# Tuning a minibinder against a DUF1499 protein

The target is a DUF1499 domain-containing protein from Rhodohalobacter sp.

Target sequence: MAVYFPLQGSQTSDIPSNPQMHPDIEECPDSPNCIVVSKRFETEADQLYEFLEKAIADLNPHESEADLSELKIKSVFKIPLFGFKDDVLAIVEADGANSVVHIKSSSRVGYSDLGVNRRRVKKIFRKLESYLIVLNNSD

Starting binder sequence: QPRKLSKAEQKKAAKYKKLMKKAYKNRKDESFKEEMAEIVKEFSKNPEIVFHVLANSDDPKLKDFFHLLIDYLEENEAQQ

A model of the two together, with the target as the first chain:
């Protein structure tokens, strides 16, 4: 199940209920082991990308590859004990003076992930939100 | 379709389910990390049975335990 957040320019408070997906992210199949979430943040894209790199690194991925020119991060998470691999694709795009991050997290095999992909995405967003609070309080 | 567990595997699955419920109940105790270390040693012997118990349970406490287990394991890998 995918959770969408509004994708709009910084000059409007009207936020659509179904934001457009990033063209480089395929929709999830109808499977609980795949999630796509987009969320808008009130910071510029380069700053959000820096926070995103830190948030993902703090989760200790098995592999991670950053592409600064595309504001993309591809990571593989290996579930300890069980050895399952989950793929994360995260992309930041500018929205005027603000930015949007799109995150897809999905398991390579199986049907049920016991909520691991949703939990991972929630952890990433909580870290991003906390970094923004610190940034806004740094004056 | 989940495979059928042998009688020996059913006994071990019942033991593992009890360990999961106890650890979840005690998750806020100061001894939780020590309890989890012992549980991980036991679960590492039969990870297939661990996943079978978790995947075939409708008990939300076992799903929550799974997340605690993953968090514990990830924290200990990050310390290495």
């Amino acid at each position: 199940m995918a959770v969408y957040f509004p994708l709009q320019g910084s000059q409007t408070s009207d936020i659509p209920s179904n934001p457009q997906m990033h063209p480089d992210i395929e929709e999830c199949p109808d499977s609980p082991n795949c999630i796509v979430v987009s969320k808008r943040f009130e910071t510029e894209a380069d700053q959000l990308y820096e926070f995103l790199e830190k948030a993902i690194a703090d989760l200790n991925p098995h592999e991670s590859e950053a592409d600064l020119s595309e504001l993309k991060i591809k990571s593989v998470f290996k579930i300890p004990l069980f050895g399952f691999k989950d793929d994360v694709l995260a992309i930041v795009e500018a929205d005027g003076a603000n930015s949007v991050v799109h995150i897809k997290s999905s398991s390579r095999v199986g049907y049920s992930d016991l909520g691991v992909n949703r939990r991972r995405v929630k952890k990433i967003f909580r870290k991003l939100e906390s970094y923004l609070i610190v940034l806004n309080n740094s004056d | 379709q989940p495979r059928k567990l042998s009688k020996a595997e059913q006994k071990k699955a019942a033991k593992y389910k009890k360990l999961m419920k106890k650890a979840y109940k005690n998750r806020k105790d100061e001894s939780f990390k020590e309890e989890m270390a012992e549980i991980v040693k036991e679960f590492s012997k039969n990870p297939e049975i661990v996943f079978h118990v978790l995947a075939n349970s409708d008990d939300p406490k076992l799903k929550d335990f799974f997340h605690l287990l993953i968090d514990y394991l990830e924290e200990n890998e990050a310390q290495q």

All structures and binding outcomes here are computer predictions, not measurements.

## 1. Lys22Glu

What happens when Lys22Glu reverses a charge in binder helix 1, at a position with no lasting target contact? Predicted binding stays about the same, and the starting design remains the baseline. Glu22 is also out of reach, which probably explains the indifference, although binder Phe43 now rests against target Leu81.

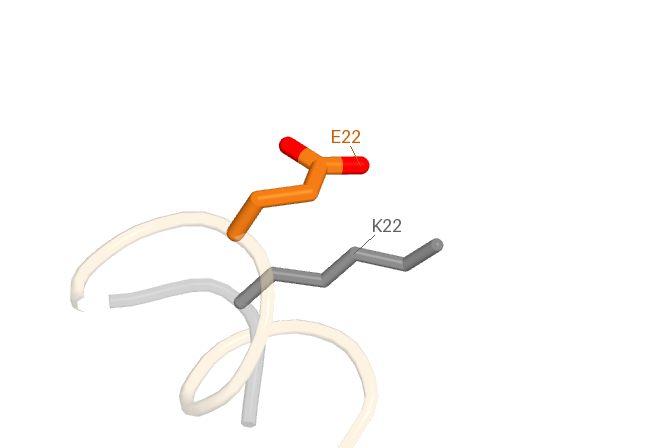
Lys22Glu, with the old side chain gray and the new one orange; target residues, otherwise blue, are too distant to appear. Here and below, any dashes link polar atoms that lie close in one sampled model; some don't hold up in repeat predictions, and the text doesn't count them.

## 2. Glu77Met

Binder Glu77, in a loop, grazes target Pro80, so what does the nonpolar replacement Glu77Met do? The variant is predicted to bind about as well as the baseline and is set aside. Methionine also just brushes the proline, apparently burying too little surface to matter.

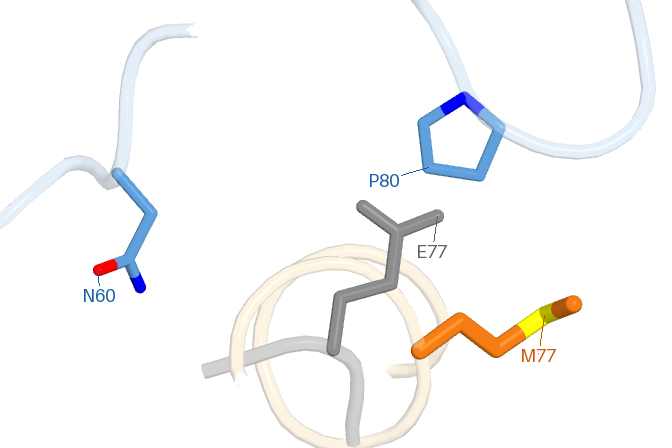
Glu77Met beside target Asn60 and Pro80.

## 3. Ile39Ala

Does it matter if Ile39Ala trims a side chain in binder helix 2 that does not engage the target? This variant is predicted to bind better and becomes the baseline. Ala39 does not engage the target either, so contacts offer no explanation. Perhaps the smaller residue lets the binder's helices settle differently.

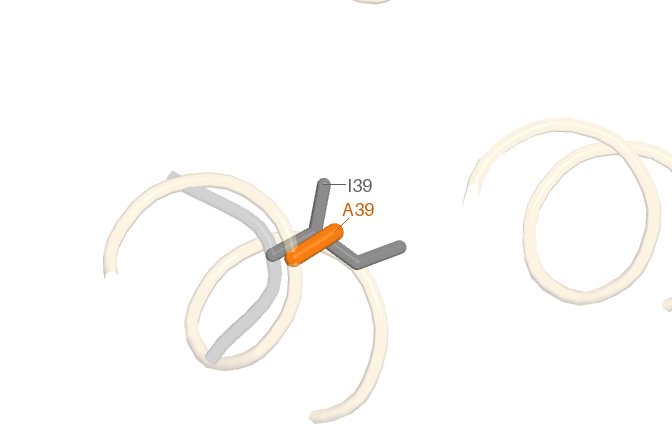
Ile39Ala, with the old binder overlaid on the new pose and no target residue near enough to draw.

## 4. Ala55Leu

Ala55 in binder helix 3 only skims target Leu114; what follows from enlarging it with Ala55Leu? The prediction hardly moves, so the baseline stands. Leucine does sit more fully against target Leu114, but an added hydrophobic contact need not bring a net gain.

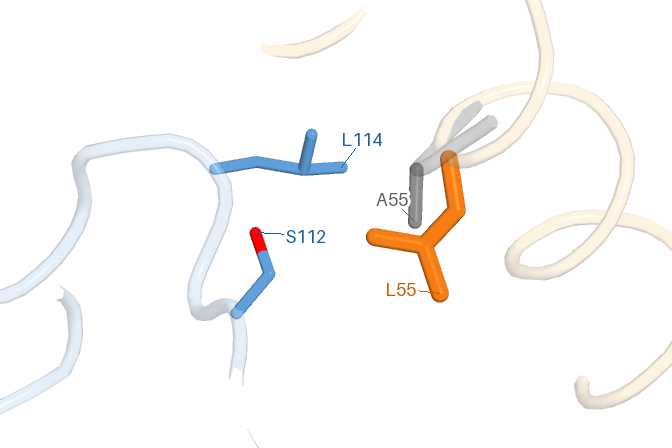
Ala55Leu with target Ser112 and Leu114.

## 5. Ile70Ser

How does the small, polar substitution Ile70Ser fare in binder helix 4, where isoleucine lies against target Phe82? It is predicted to bind worse and is dropped.

Serine only grazes target Arg119, and the binder repositions. Binder Leu69 loses target Phe82 and binder Glu74 loses target Pro80, while binder Pro47 and Leu54 gain contact with target Phe82 and Leu114, respectively. A nonpolar side chain here probably helps seat helix 4 against the target's hydrophobic loop.

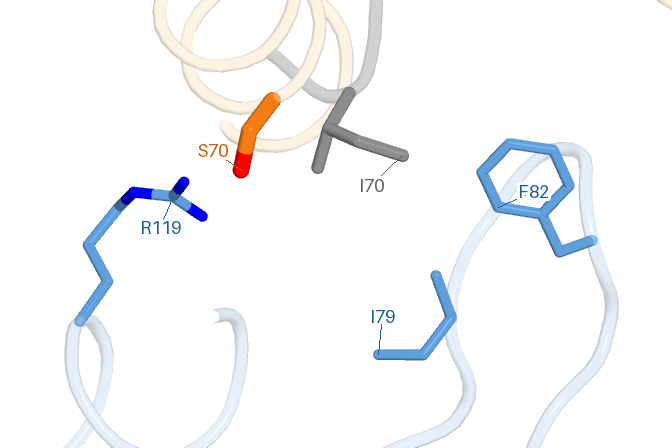
Ile70Ser among target Ile79, Phe82 and Arg119.

## 6. Leu54Phe

What does Leu54Phe bring to binder helix 3, where leucine lightly contacts target Phe82 and Leu114? Binding is predicted to be much the same, and leucine stays. The new ring leans on target Phe82 alone, so it may simply trade one hydrophobic arrangement for another.

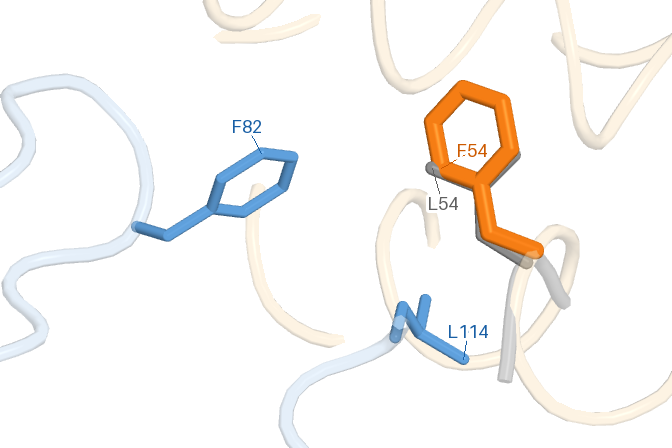
Leu54Phe near target Phe82 and Leu114.

## 7. Phe43Leu, Ala55Met and Phe66Met

Binder Phe43 in helix 2 brushes target Leu81, binder Ala55 skims target Leu114, and binder Phe66 in helix 4 nestles among target Phe82, Leu114 and Val116. What if Phe43Leu, Ala55Met and Phe66Met arrive together? The combination is predicted to bind far worse and is discarded.

Leu43 still brushes target Leu81, Met55 reaches target Ser112 and Leu114, and Met66 retains only target Leu114. Removing two aromatic rings may disturb both the binder's fold and its interface, but no single mutation can be blamed.

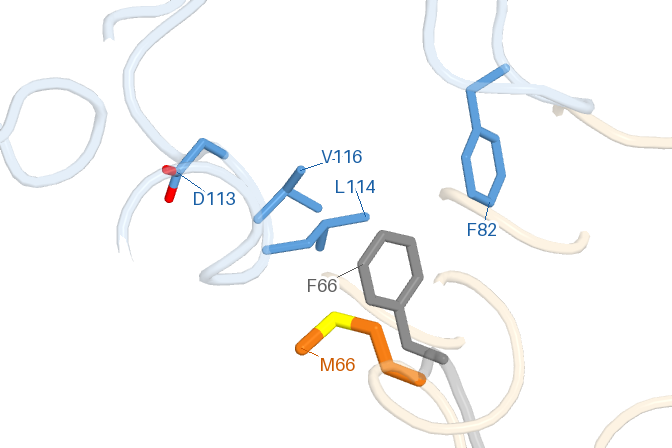
Phe66Met with target Phe82, Asp113, Leu114 and Val116.

## 8. Phe43Val

Given binder Phe43's marginal contact with target Leu81, what does Phe43Val do alone? The variant is predicted to bind worse, so phenylalanine remains. Valine keeps that marginal contact and binder Pro47 gains one with target Phe82, neither of which explains the decline. The larger ring may support the binder's fold, and valine generally suits helices less well.

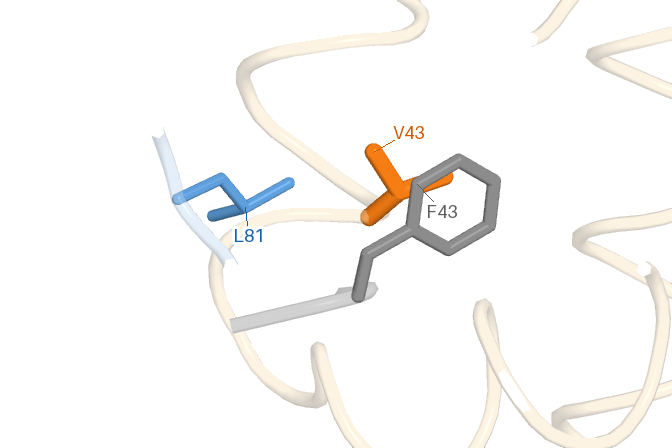
Phe43Val next to target Leu81.

## 9. Ala55Pro

How does binder helix 3 respond to Ala55Pro, where alanine just reaches target Leu114? With proline, the design is predicted to bind worse, and the baseline holds. Contact with target Leu114 actually grows, as it does with leucine. The likely cost lies in the backbone, since proline cannot donate a helical hydrogen bond. Elsewhere, binder Pro47 gains target Phe82 and binder Glu74 loses target Pro80.

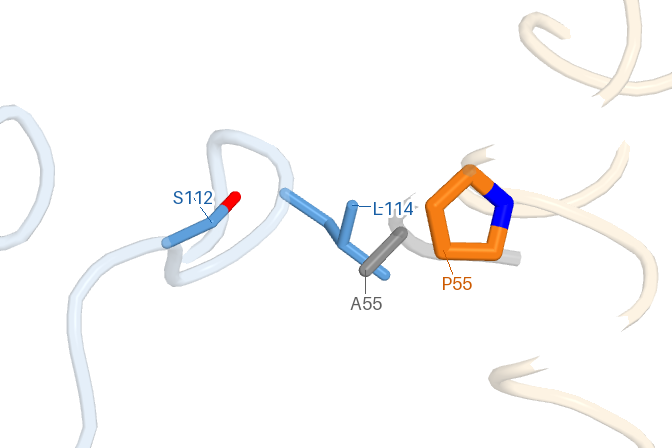
Ala55Pro alongside target Ser112 and Leu114.

## 10. Phe43Leu, Val50Ile and Asp71His

Binder Phe43 grazes target Leu81, binder Val50 in helix 3 presses against target Phe82, and binder Asp71 in helix 4 forms a salt bridge with target Arg119. What comes of combining Phe43Leu, Val50Ile and Asp71His? This variant is predicted to bind far worse and is not kept.

It cannot be placed reliably on the target, so its contacts are unknown. Losing the negative charge, crowding target Phe82 or loosening the fold could each contribute. Phe43Leu appears in variant 7 too, but is never tested alone.

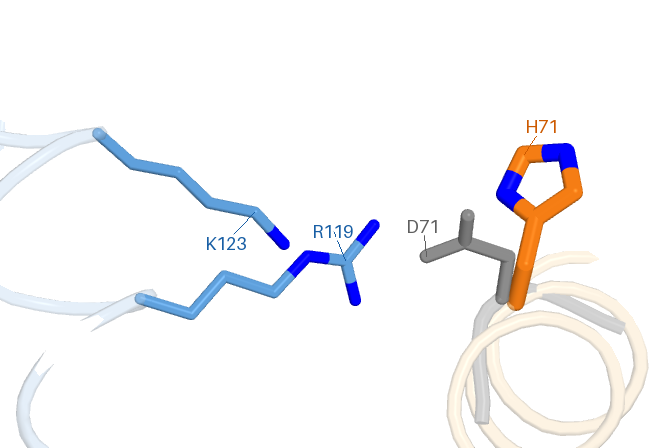
Asp71His with target Arg119 and Lys123, the variant superimposed on the earlier design's pose.

## 11. Ala55Tyr, Asp71Gln and Glu77Ile

In the baseline, binder Ala55 skims target Leu114, binder Asp71 pairs with target Arg119, and binder Glu77 now rests on target Pro80. How do Ala55Tyr, Asp71Gln and Glu77Ile fare together? The variant is predicted to bind worse, and none is carried forward.

Tyr55 meets target Ser112 and Ile77 stays on target Pro80, which binder Glu74 leaves. Neutral Gln71 only brushes target Arg119. The lost salt bridge is a plausible cause, though its effect cannot be separated from the other changes.

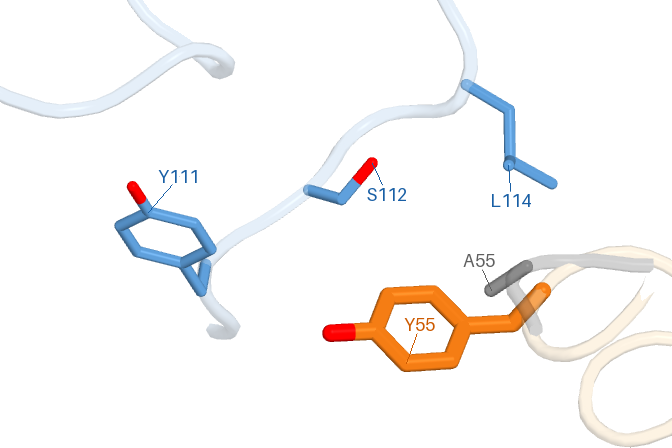
Ala55Tyr with target Tyr111, Ser112 and Leu114.

## 12. Phe66Leu

What happens when Phe66Leu removes the binder ring that touches target Phe82, Leu114 and Val116? Predicted binding is essentially level, so the baseline keeps Phe66.

Leucine holds only target Leu114, and the binder settles differently. Binder Phe51 gains target Ser112, and binder Ile70 moves from target Phe82 to Val116. Binder Leu69 and Glu74 lose target Phe82 and Pro80, respectively. The new contacts may offset the losses. Met66 gives up the same partners as Leu66, so that loss alone seems unlikely to explain variant 7.

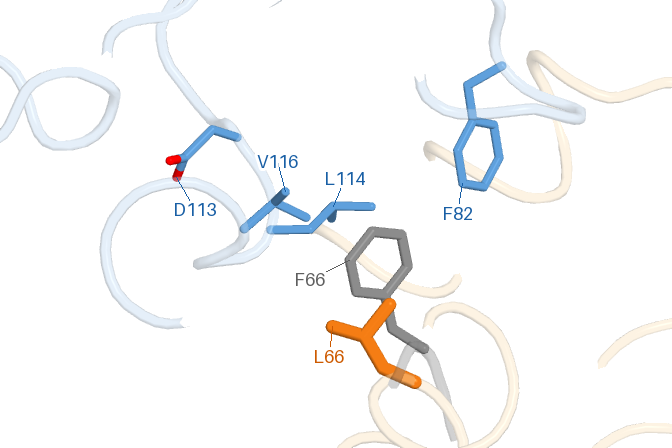
Phe66Leu amid target Phe82, Asp113, Leu114 and Val116.

## 13. His67Phe

His67 in binder helix 4 lies against target Arg119; what does exchanging rings through His67Phe do? The resulting design is predicted to bind better and takes over as the baseline. Phe67 keeps target Arg119 and adds target Gly115 and Val116. A larger, nonpolar ring probably suits the exposed glycine backbone, the valine and the arginine's hydrocarbon stem.

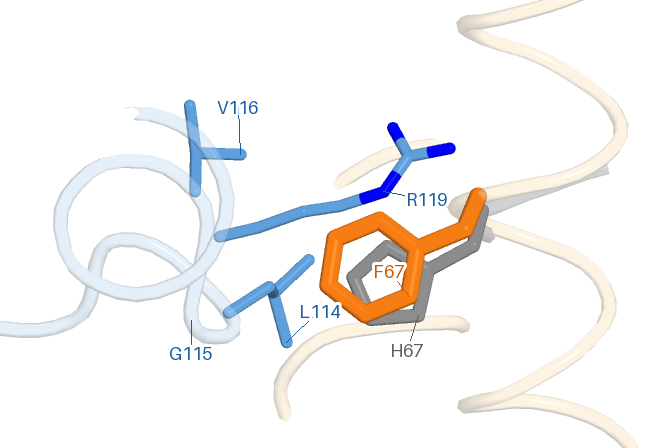
His67Phe with target Leu114, Gly115, Val116 and Arg119.

## 14. Lys7Pro

Does Lys7Pro matter in binder helix 1, where lysine has no persistent target partner? It makes little predicted difference and is left out. Pro7 has no partner either, though binder Ile70 picks up target Pro80. Proline may be easier to accommodate near the start of the chain than in an interface helix.

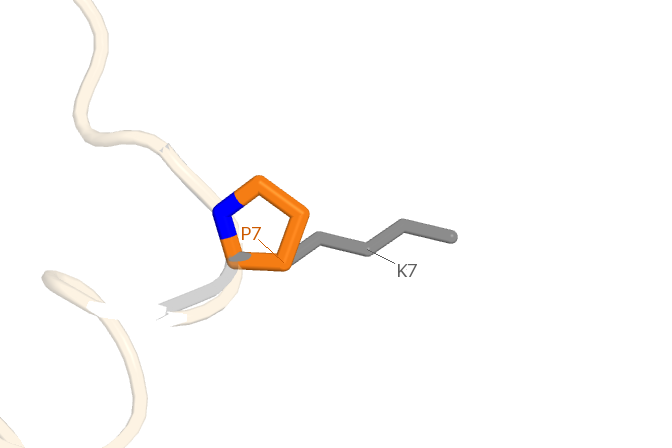
Lys7Pro, with the old binder overlaid on the new pose and no target residue within drawing range.

## 15. Leu54Lys

What does Leu54Lys do where the binder's leucine lightly touches target Phe82 and Leu114? The variant is predicted to bind far worse, and leucine is retained. No dependable binding arrangement emerges. Since phenylalanine is tolerated here, the likely problem is burying a charge among hydrophobic side chains, whether the target's or the binder's own.

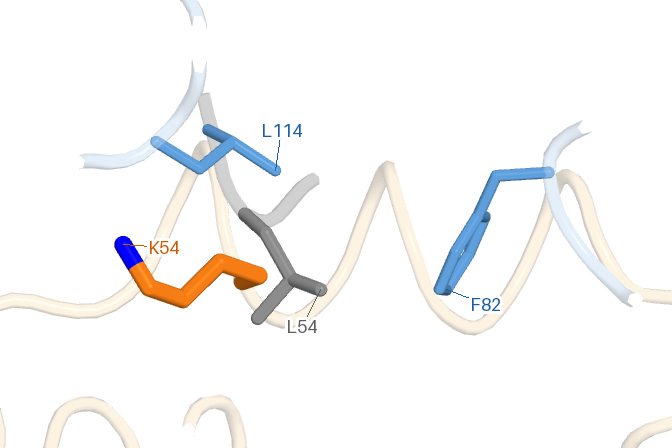
Leu54Lys beside target Phe82 and Leu114.

## 16. Pro2Leu, Phe51Trp and Leu73Ile

Binder Pro2 lies in a loop clear of the target, binder Phe51 in helix 3 contacts target Phe82, Phe84 and Leu114, and binder Leu73 in helix 4 contacts target Pro80 and Leu81. What results from Pro2Leu, Phe51Trp and Leu73Ile together? The variant is predicted to bind better, and all three enter the baseline.

Trp51 keeps the old ring's partners and adds target Asp113. Ile73 retains only target Pro80, Leu2 stays clear, and binder Ile70 switches from target Phe82 to Pro80. The broader tryptophan ring may cover the hydrophobic patch more fully, but its contribution is not isolated.

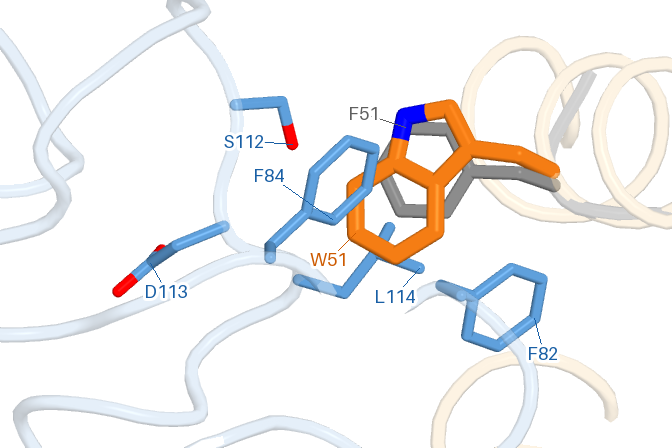
Phe51Trp with target Phe82, Phe84, Ser112, Asp113 and Leu114.

## The final design and what the predictions favor

Variant 16 is the best overall and is predicted to bind far better than the start, with a confidently modelled interface. It carries Pro2Leu, Ile39Ala, Phe51Trp, His67Phe and Leu73Ile.

Final binder sequence: QLRKLSKAEQKKAAKYKKLMKKAYKNRKDESFKEEMAEAVKEFSKNPEIVWHVLANSDDPKLKDFFFLLIDYIEENEAQQ

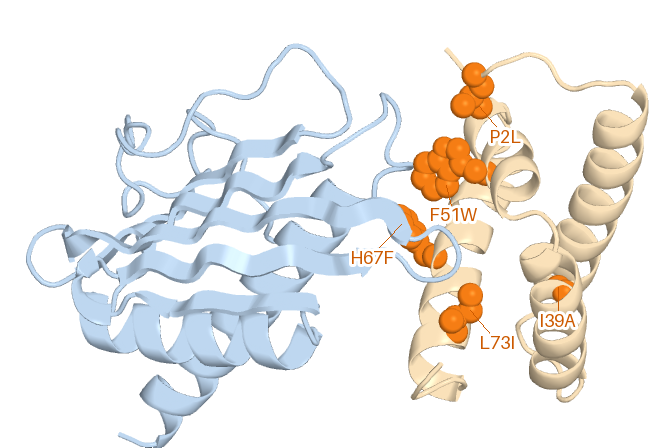
The final complex, with the target pale blue, the binder pale orange and side chains that differ from the start as orange spheres.

The predictions favor a largely hydrophobic face on binder helices 3 and 4, covering the target loops around Phe82 and Leu114. Binder Val50, Trp51, Phe66 and Leu69 surround target Phe82, binder Pro47 meets target Leu81, and binder Ile70, Ile73 and Glu74 meet target Pro80.

On the binder, they favor phenylalanine at 67, nonpolar side chains at 54 and 70, and phenylalanine or leucine at 66. Tryptophan at 51 and an acid at 71, opposite target Arg119, also look suitable, though that evidence comes from combined mutations. Outside the main contacts, alanine is preferred to isoleucine at binder position 39, and phenylalanine to valine at 43.

They argue against lysine at binder position 54, serine at 70 and proline at 55, where extra bulk also brings no predicted gain.